# Designing a minibinder for a DUF4158 domain-containing protein from Nostocales

Target sequence: MFTRTELELLTLAQLKILCNRYGLRSTGRSAYKDNYITTLMAFPLLAIQQMENNKGLRIPSFANYENLSATLDEMNEPTTEQIALIRISMEGRRMQIPQRYQQEKLLHRYHAKNHLEQVITLLGMQ

Starting binder: GEEEYLARMKALFKRAFALIRNGANYDQMRALVEEVVGTVKEFKAAYPGSDSPKAGQIMRLLTRIRAAFFHAYGDKFSEEQLEEFRQLFRQAD

This is the structural model for those sequences.
């Protein structure tokens, strides 16, 4: 899709639509196809160069990473009874007791803990 | 039992974060990781195939130590050194 050969086959209107789809603006004057083609060919390398120069999306400091890890520790582990109720909730079942909102609170804590674990893992893939 | 290995892993986890916070060098981190991997290997030998909650906690601590290490040192050690650490951690898989 984003080779020069493929992009040269598109009309100016099609190139504008493609850039707009990805939120990209043309380089230089907007009336020229080549400005759109240049933008569409260049953005992947520019995005990586920006990342490598700590522009835009950045990796947190170890101090903040450590705070995320400590937050996970404070959430602790579910009890045996909590694990059982979480499993019932994930099966889509409701019980007369506890009330729905209480069951949902526990499930939300479980999901939040799992998401935090994934965040910590992803931040270690650098 | 399993709880003794969990306690050892928790202590190693605290040591790992303290070492990283203080900018520990290659030799210090290698010694720490060897101790972590050795502890997990001992655990697996003592409790082969365990599905207990404590076994799960031990393996999650291993994963968290590994993640913290590469977060902190992934752009600091040479690629050869980083591959050595990857091989060490794989021994605990």
């Amino acid at each position: 899709m984003f080779t020069r050969t493929e992009l040269e086959l598109l009309t100016l209107a099609q190139l504008k639509i493609l850039c707009n789809r990805y939120g990209l603006r043309s380089t230089g004057r907007s009336a020229y196809k080549d400005n759109y083609i240049t933008t569409l060919m260049a953005f992947p390398l520019l995005a990586i160069q920006q990342m490598e120069n700590n522009k835009g999306l950045r990796i947190p400091s170890f101090a903040n990473y450590e705070n995320l890890s400590a937050t996970l520790d404070e959430m602790n582990e579910p009890t045996t009874e909590q694990i059982a109720l979480i499993r019932i909730s994930m099966e889509g079942r409701r019980m007369q007791i506890p009330q729905r909102y209480q069951q949902e609170k526990l499930l939300h804590r479980y999901h939040a803990k799992n998401h935090l674990e994934q965040v910590i893992t992803l931040l270690g893939m650098q | 039992g399993e709880e003794e290995y969990l306690a050892r892993m928790k202590a190693l986890f605290k040591r790992a974060f303290a070492l990283i916070r203080n900018g520990a060098n290659y030799d210090q981190m290698r010694a720490l990781v060897e101790e972590v991997v050795g502890t997990v290997k001992e655990f697996k030998a003592a409790y082969p195939g365990s599905d207990s909650p404590k076994a799960g906690q031990i393996m999650r601590l291993l994963t968290r130590i590994r993640a913290a290490f590469f977060h902190a040192y992934g752009d600091k050690f040479s690629e050869e050194q980083l591959e050595e650490f990857r091989q060490l951690f794989r021994q605990a898989d």

All structures and binding effects described here were computed, not measured.

## Helix 3 and the target's Ser69–Asp73 patch

The first mutant, p.Pro53Gln, replaced a helix 3 proline that had no lasting contact with the target. Predicted binding stayed about where it was. The glutamine only grazed target Ile83, and proline was retained.

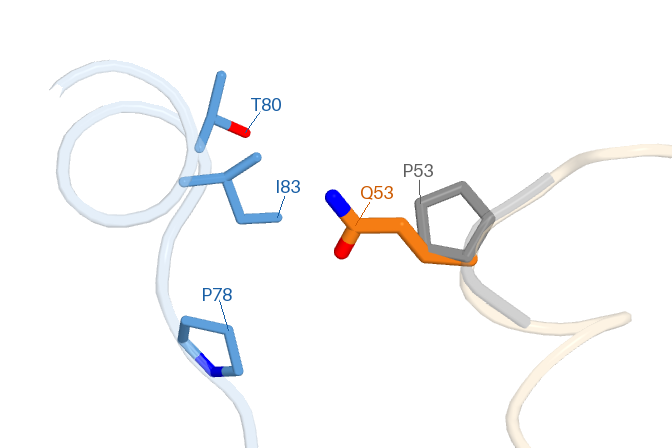
The p.Pro53Gln substitution near target Pro78, Thr80 and Ile83, with the old side chain gray, the new one orange and target residues blue. The close-ups each come from a single predicted structure, whose polar contacts are dashed; some don't hold up in repeat predictions, and the text doesn't count them.

Further along helix 3, p.Arg64Trp removed an arginine that hydrogen-bonded to target Ser69, lay against Leu72 and formed a salt bridge with Asp73. This mutant was predicted to be a looser binder and was dropped. It could not be placed reliably on the target, so its contacts were unknown, but a bulky, neutral indole could hardly have reproduced that polar network.

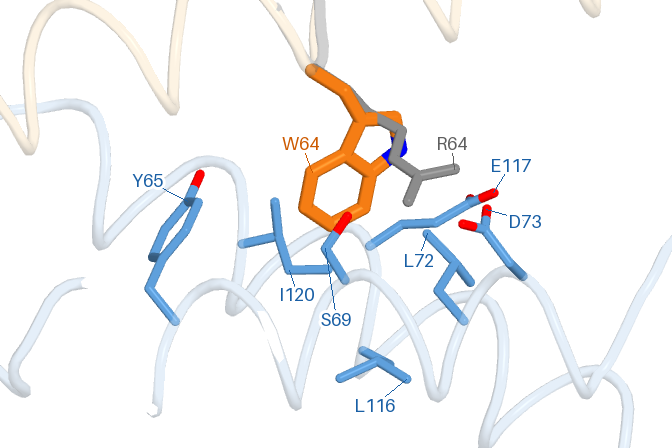
The p.Arg64Trp mutant laid onto the earlier design's pose, with target Tyr65, Ser69, Leu72 and Asp73.

In helix 1, p.Phe13Lys replaced a ring that brushed target Ser69 and Asp73. Modelled in complex, the mutant seemed a stronger binder, and it became the parent sequence. Lys13 hydrogen-bonded to Ser69 and formed a salt bridge with Asp73, suggesting that this polar, acidic patch suited a cation better than a hydrocarbon. Binder Arg60 also gained a salt bridge to target Glu117, while binder His71 lost a hydrogen bond to the backbone of target Leu123.

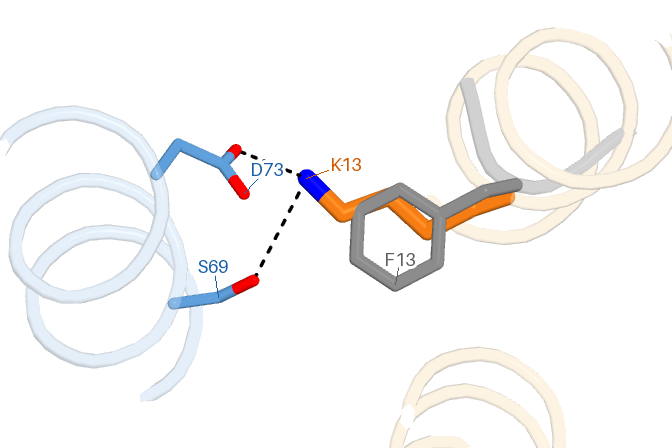
The p.Phe13Lys substitution beside target Ser69 and Asp73.

## The two ends of helix 3

On the Lys13 background, p.Pro53Gln again replaced a proline with no regular partner. Recognition of the target was predicted to continue essentially unaltered. Gln53 met target Ile83 and hydrogen-bonded to the backbone of Pro78, but these peripheral contacts apparently added little, and it was not kept.

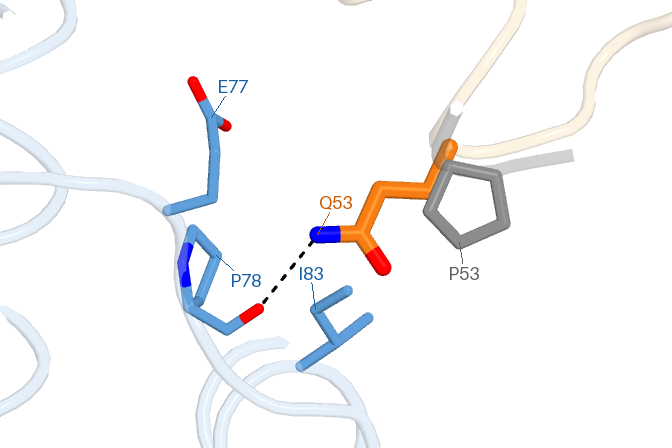
The p.Pro53Gln substitution with target Glu77, Pro78 and Ile83.

In the loop after helix 3, p.Gly74Lys added a side chain where glycine had made no persistent contact. The model bound much as before. The lysine reached target Gln126 but formed no salt bridge, and glycine stayed.

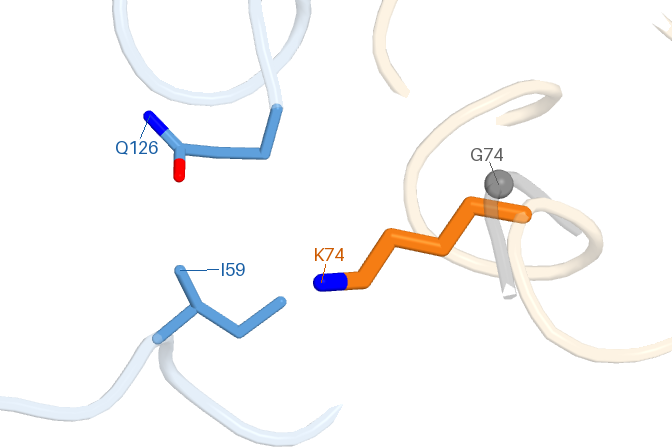
The p.Gly74Lys substitution near target Ile59 and Gln126.

Next, p.Phe70Leu trimmed a helix 3 residue that only skimmed target Gly124. Here predicted binding hardly moved. Leucine made the same marginal contact, so the ring seemed dispensable, though the parent sequence was left unchanged.

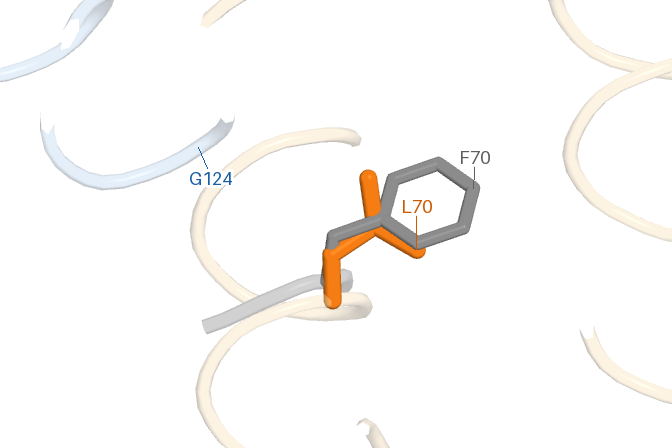
The p.Phe70Leu substitution beside target Gly124.

## Helix 1 against the target's Phe62 and Glu66

The p.Arg21Tyr substitution replaced the binder's salt-bridge partner for target Glu66. The result was a looser predicted binder than the parent sequence, and it was set aside. Tyr21 leaned on target Phe62 instead, and that aromatic contact probably did not repay the lost charge pair.

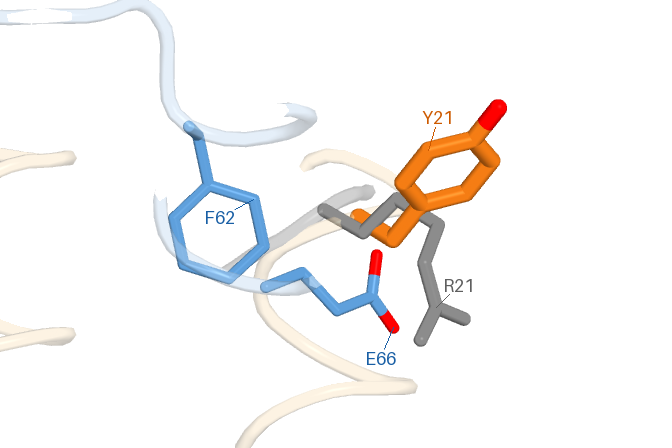
The p.Arg21Tyr substitution with target Phe62 and Glu66.

One turn earlier, p.Phe17Val shrank a side chain that spanned target Phe62, Tyr65, Glu66 and Ser69. In the modelled complex this appeared a weaker binder, so phenylalanine remained. Valine reached only Phe62 and Glu66, and binder Arg21 lost its salt bridge to Glu66, although binder Lys13 picked one up. The broad ring likely both covered this surface and helped position its neighbors.

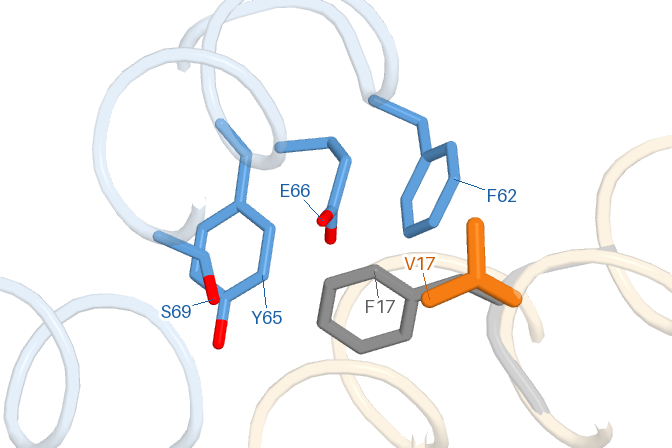
The p.Phe17Val substitution facing target Phe62, Tyr65, Glu66 and Ser69.

With p.Ile20Val, one carbon was removed from a residue resting on target Phe62. Recognition was expected to stay about the same. Valine still reached Phe62, which may explain the tolerance, although binder Lys13 lost its hydrogen bond to target Ser69. Isoleucine was retained.

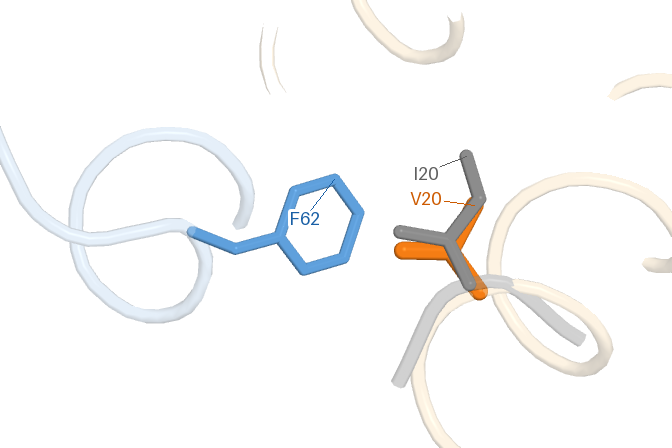
The p.Ile20Val substitution against target Phe62.

## Helix 3 and the surface from Ile59 to Leu123

The p.His71Met substitution replaced a histidine that touched target Ile59 and Phe62 and hydrogen-bonded to the backbone of Pro60. With it in place, the binder was predicted to bind far more tightly, and this became the parent sequence. Met71 nestled among target Ile59, Pro60, Tyr65 and Leu123. A flexible, nonpolar chain probably fitted this hydrophobic cluster well enough to outweigh the lost hydrogen bond. Nearby, binder Thr63 gained contact with target Ile120, and binder Ala67 shifted from Ile120 to Leu123. The bond between binder Lys13 and target Ser69 lapsed.

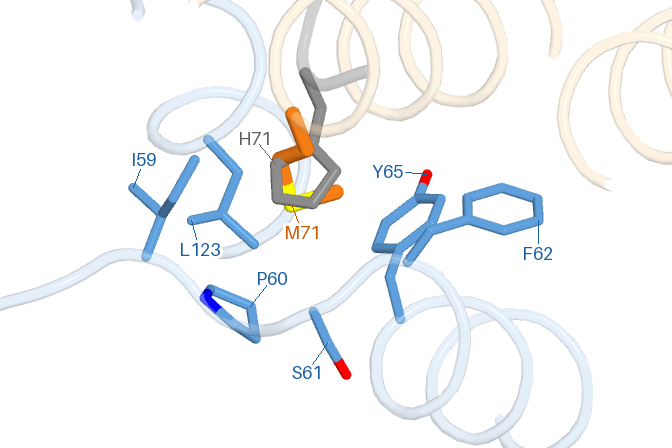
The p.His71Met substitution among target Ile59, Pro60, Phe62, Tyr65 and Leu123.

Near the start of helix 3, p.Lys54Leu changed a residue that did not regularly engage the target. Computed binding was essentially unchanged. Leucine found no partner either, and was not carried forward.

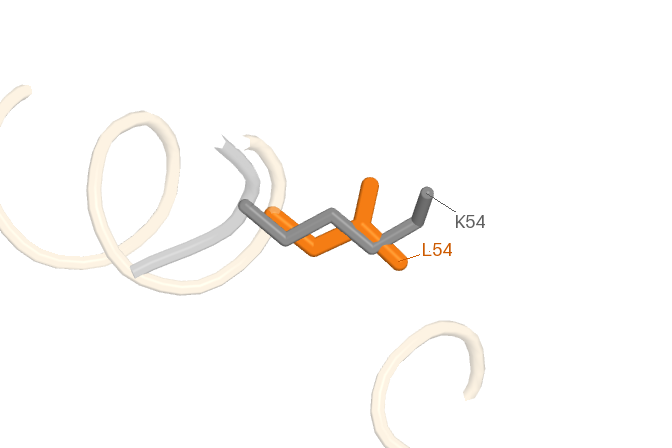
The p.Lys54Leu substitution, with no target residue close enough to be drawn.

The p.Arg64Gln mutant altered an arginine that now held target Ser69 and Asp73, touched Leu72 and Ile120, and sat near the like charge of Lys113. It was a looser predicted binder than the parent sequence and was discarded. Glutamine kept a hydrogen bond to Ser69 and the Ile120 contact, but lost Asp73, Leu72 and the Ser69 backbone. Arginine's reach and charge apparently mattered more than any repulsion from Lys113.

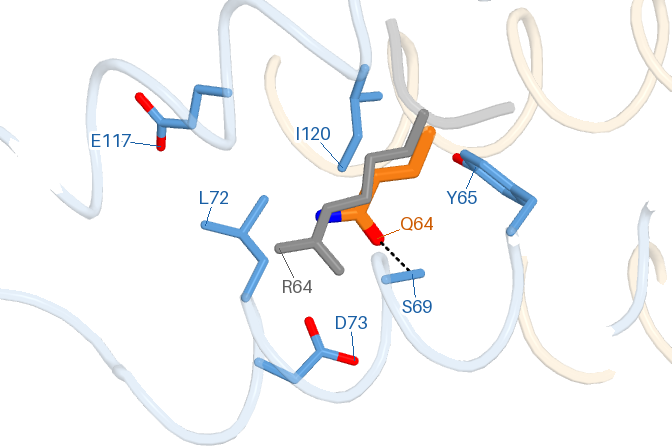
The p.Arg64Gln substitution with target Tyr65, Ser69, Leu72, Asp73 and Ile120.

In p.Met71Phe, a ring replaced the methionine lying among target Ile59, Pro60, Tyr65 and Leu123. The modelled mutant seemed a weaker binder, so methionine stayed. Phenylalanine kept those partners and added Ser61 and Phe62, yet binder Arg60 lost target Glu117 and binder Thr63 lost target Ile120. The rigid ring may have nudged helix 3 out of place, gaining local contacts at the expense of distant ones.

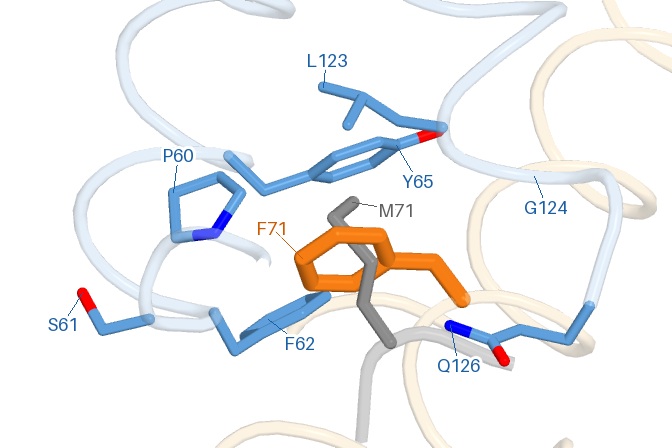
The p.Met71Phe substitution among target Pro60, Ser61, Phe62, Tyr65 and Leu123.

## The rim and the acidic contacts of helix 3

The loop substitution p.Asp75Tyr replaced an aspartate in glancing contact with target Asn54. Recognition was predicted to remain much the same. Tyrosine formed no stable contact, suggesting that this position contributed little, and it was not kept.

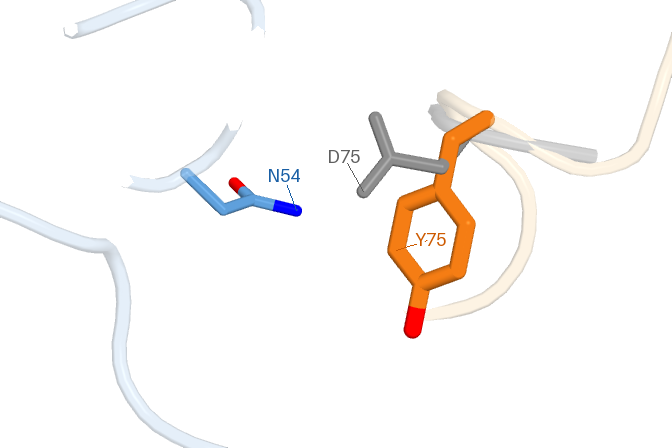
The p.Asp75Tyr substitution near target Asn54.

The p.Arg64Met substitution put a long, nonpolar chain in place of the arginine bonded to target Ser69 and Asp73. This mutant was predicted to bind far more loosely and was rejected. Met64 touched only target Ile120, and binder Phe17, Thr63 and Ala67 each lost a contact. Together with the tryptophan and glutamine results, this suggested that the position needed both hydrogen bonding and positive charge, with glutamine supplying only the former.

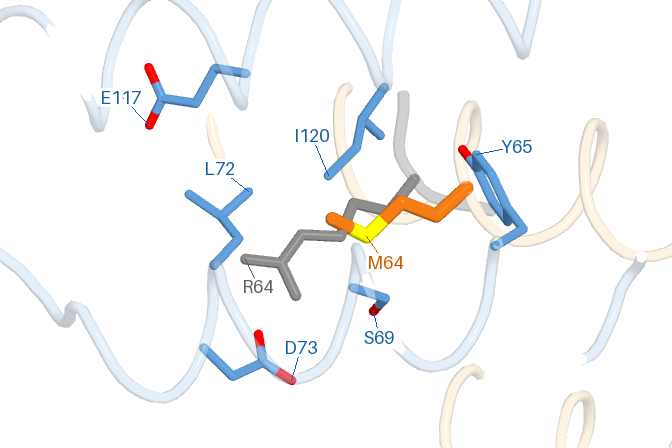
The p.Arg64Met substitution with target Tyr65, Ser69, Leu72, Asp73 and Ile120.

One turn away, p.Arg60Phe removed salt bridges to target Glu77 and Glu117. Predicted binding stayed roughly level. Phe60 settled against target Leu72, Glu117 and Ile120, so nonpolar contact may have compensated for the lost charge pairs. Arginine remained in the parent sequence.

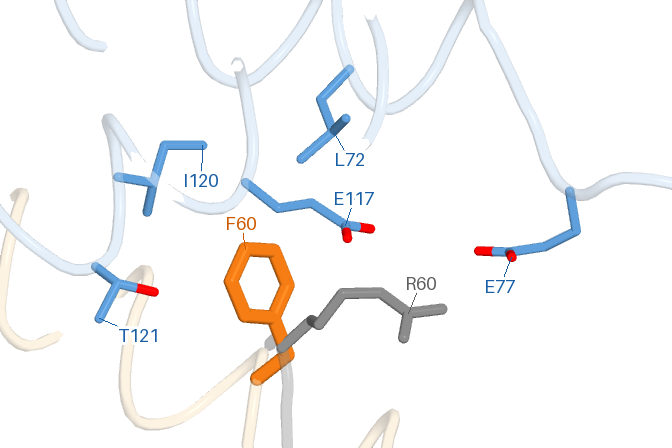
The p.Arg60Phe substitution with target Leu72, Glu77, Glu117 and Ile120.

The p.Phe70Val substitution shortened a side chain that by then rested on target Gln126. The resulting binder was predicted to be tighter than the parent sequence and replaced it. Val70 touched both Gly124 and Gln126, while binder Met71 and Ala72 gained contact with target Phe62 and binder Ala68 lost it. A compact side chain may have let the helix end sit closer. Leucine had made no difference here, but it was larger and had been tried before Met71 was introduced.

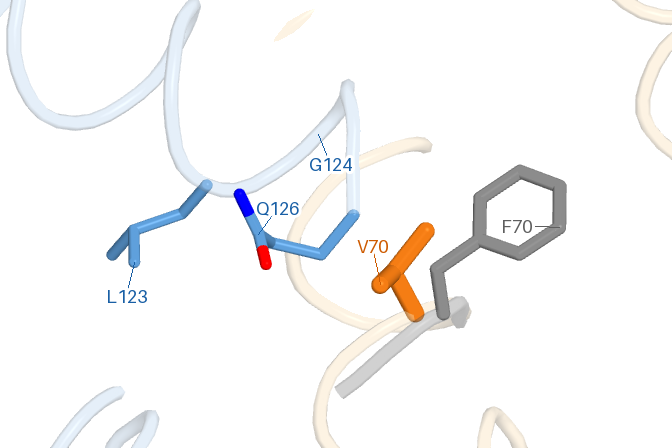
The p.Phe70Val substitution beside target Leu123, Gly124 and Gln126.

## What the target wants from a binder

The best design combined p.Phe13Lys, p.His71Met and p.Phe70Val. It was predicted to bind far better than the starting binder, with a confidently modelled interface.

Final binder: GEEEYLARMKALKKRAFALIRNGANYDQMRALVEEVVGTVKEFKAAYPGSDSPKAGQIMRLLTRIRAAFVMAYGDKFSEEQLEEFRQLFRQAD

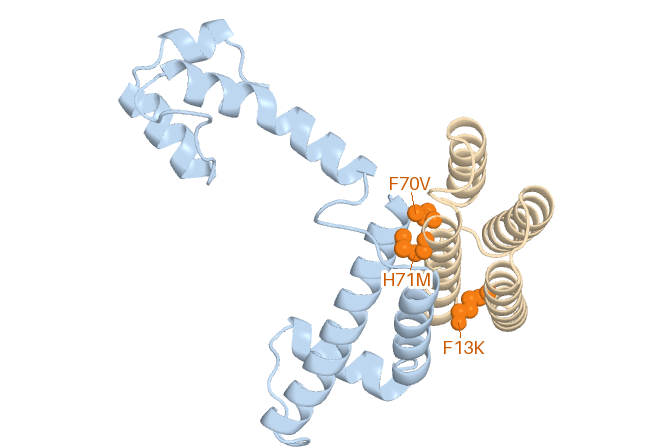
The whole final complex, with the target pale blue, the binder pale orange and side chains that differ from the start shown as orange spheres.

The predictions favored nonpolar coverage of the target's hydrophobic surface, flanked by positive charges. On the binder, that meant flexible methionine at position 71 against target Ile59, Pro60, Phe62, Tyr65 and Leu123, a broad ring at 17 across Phe62 and Tyr65, and compact valine at 70. Binder Arg64 and Lys13 suited target Asp73, with Arg64 also bonding to Ser69, and binder Arg21 suited target Glu66.

They disfavored removing the charge at binder position 64 or 21, shrinking Phe17, or placing a ring at 71. Binder positions 20 and 60 tolerated the alternatives tried, and substitutions at 53, 54, 74 and 75 made little predicted difference, even when they added contacts.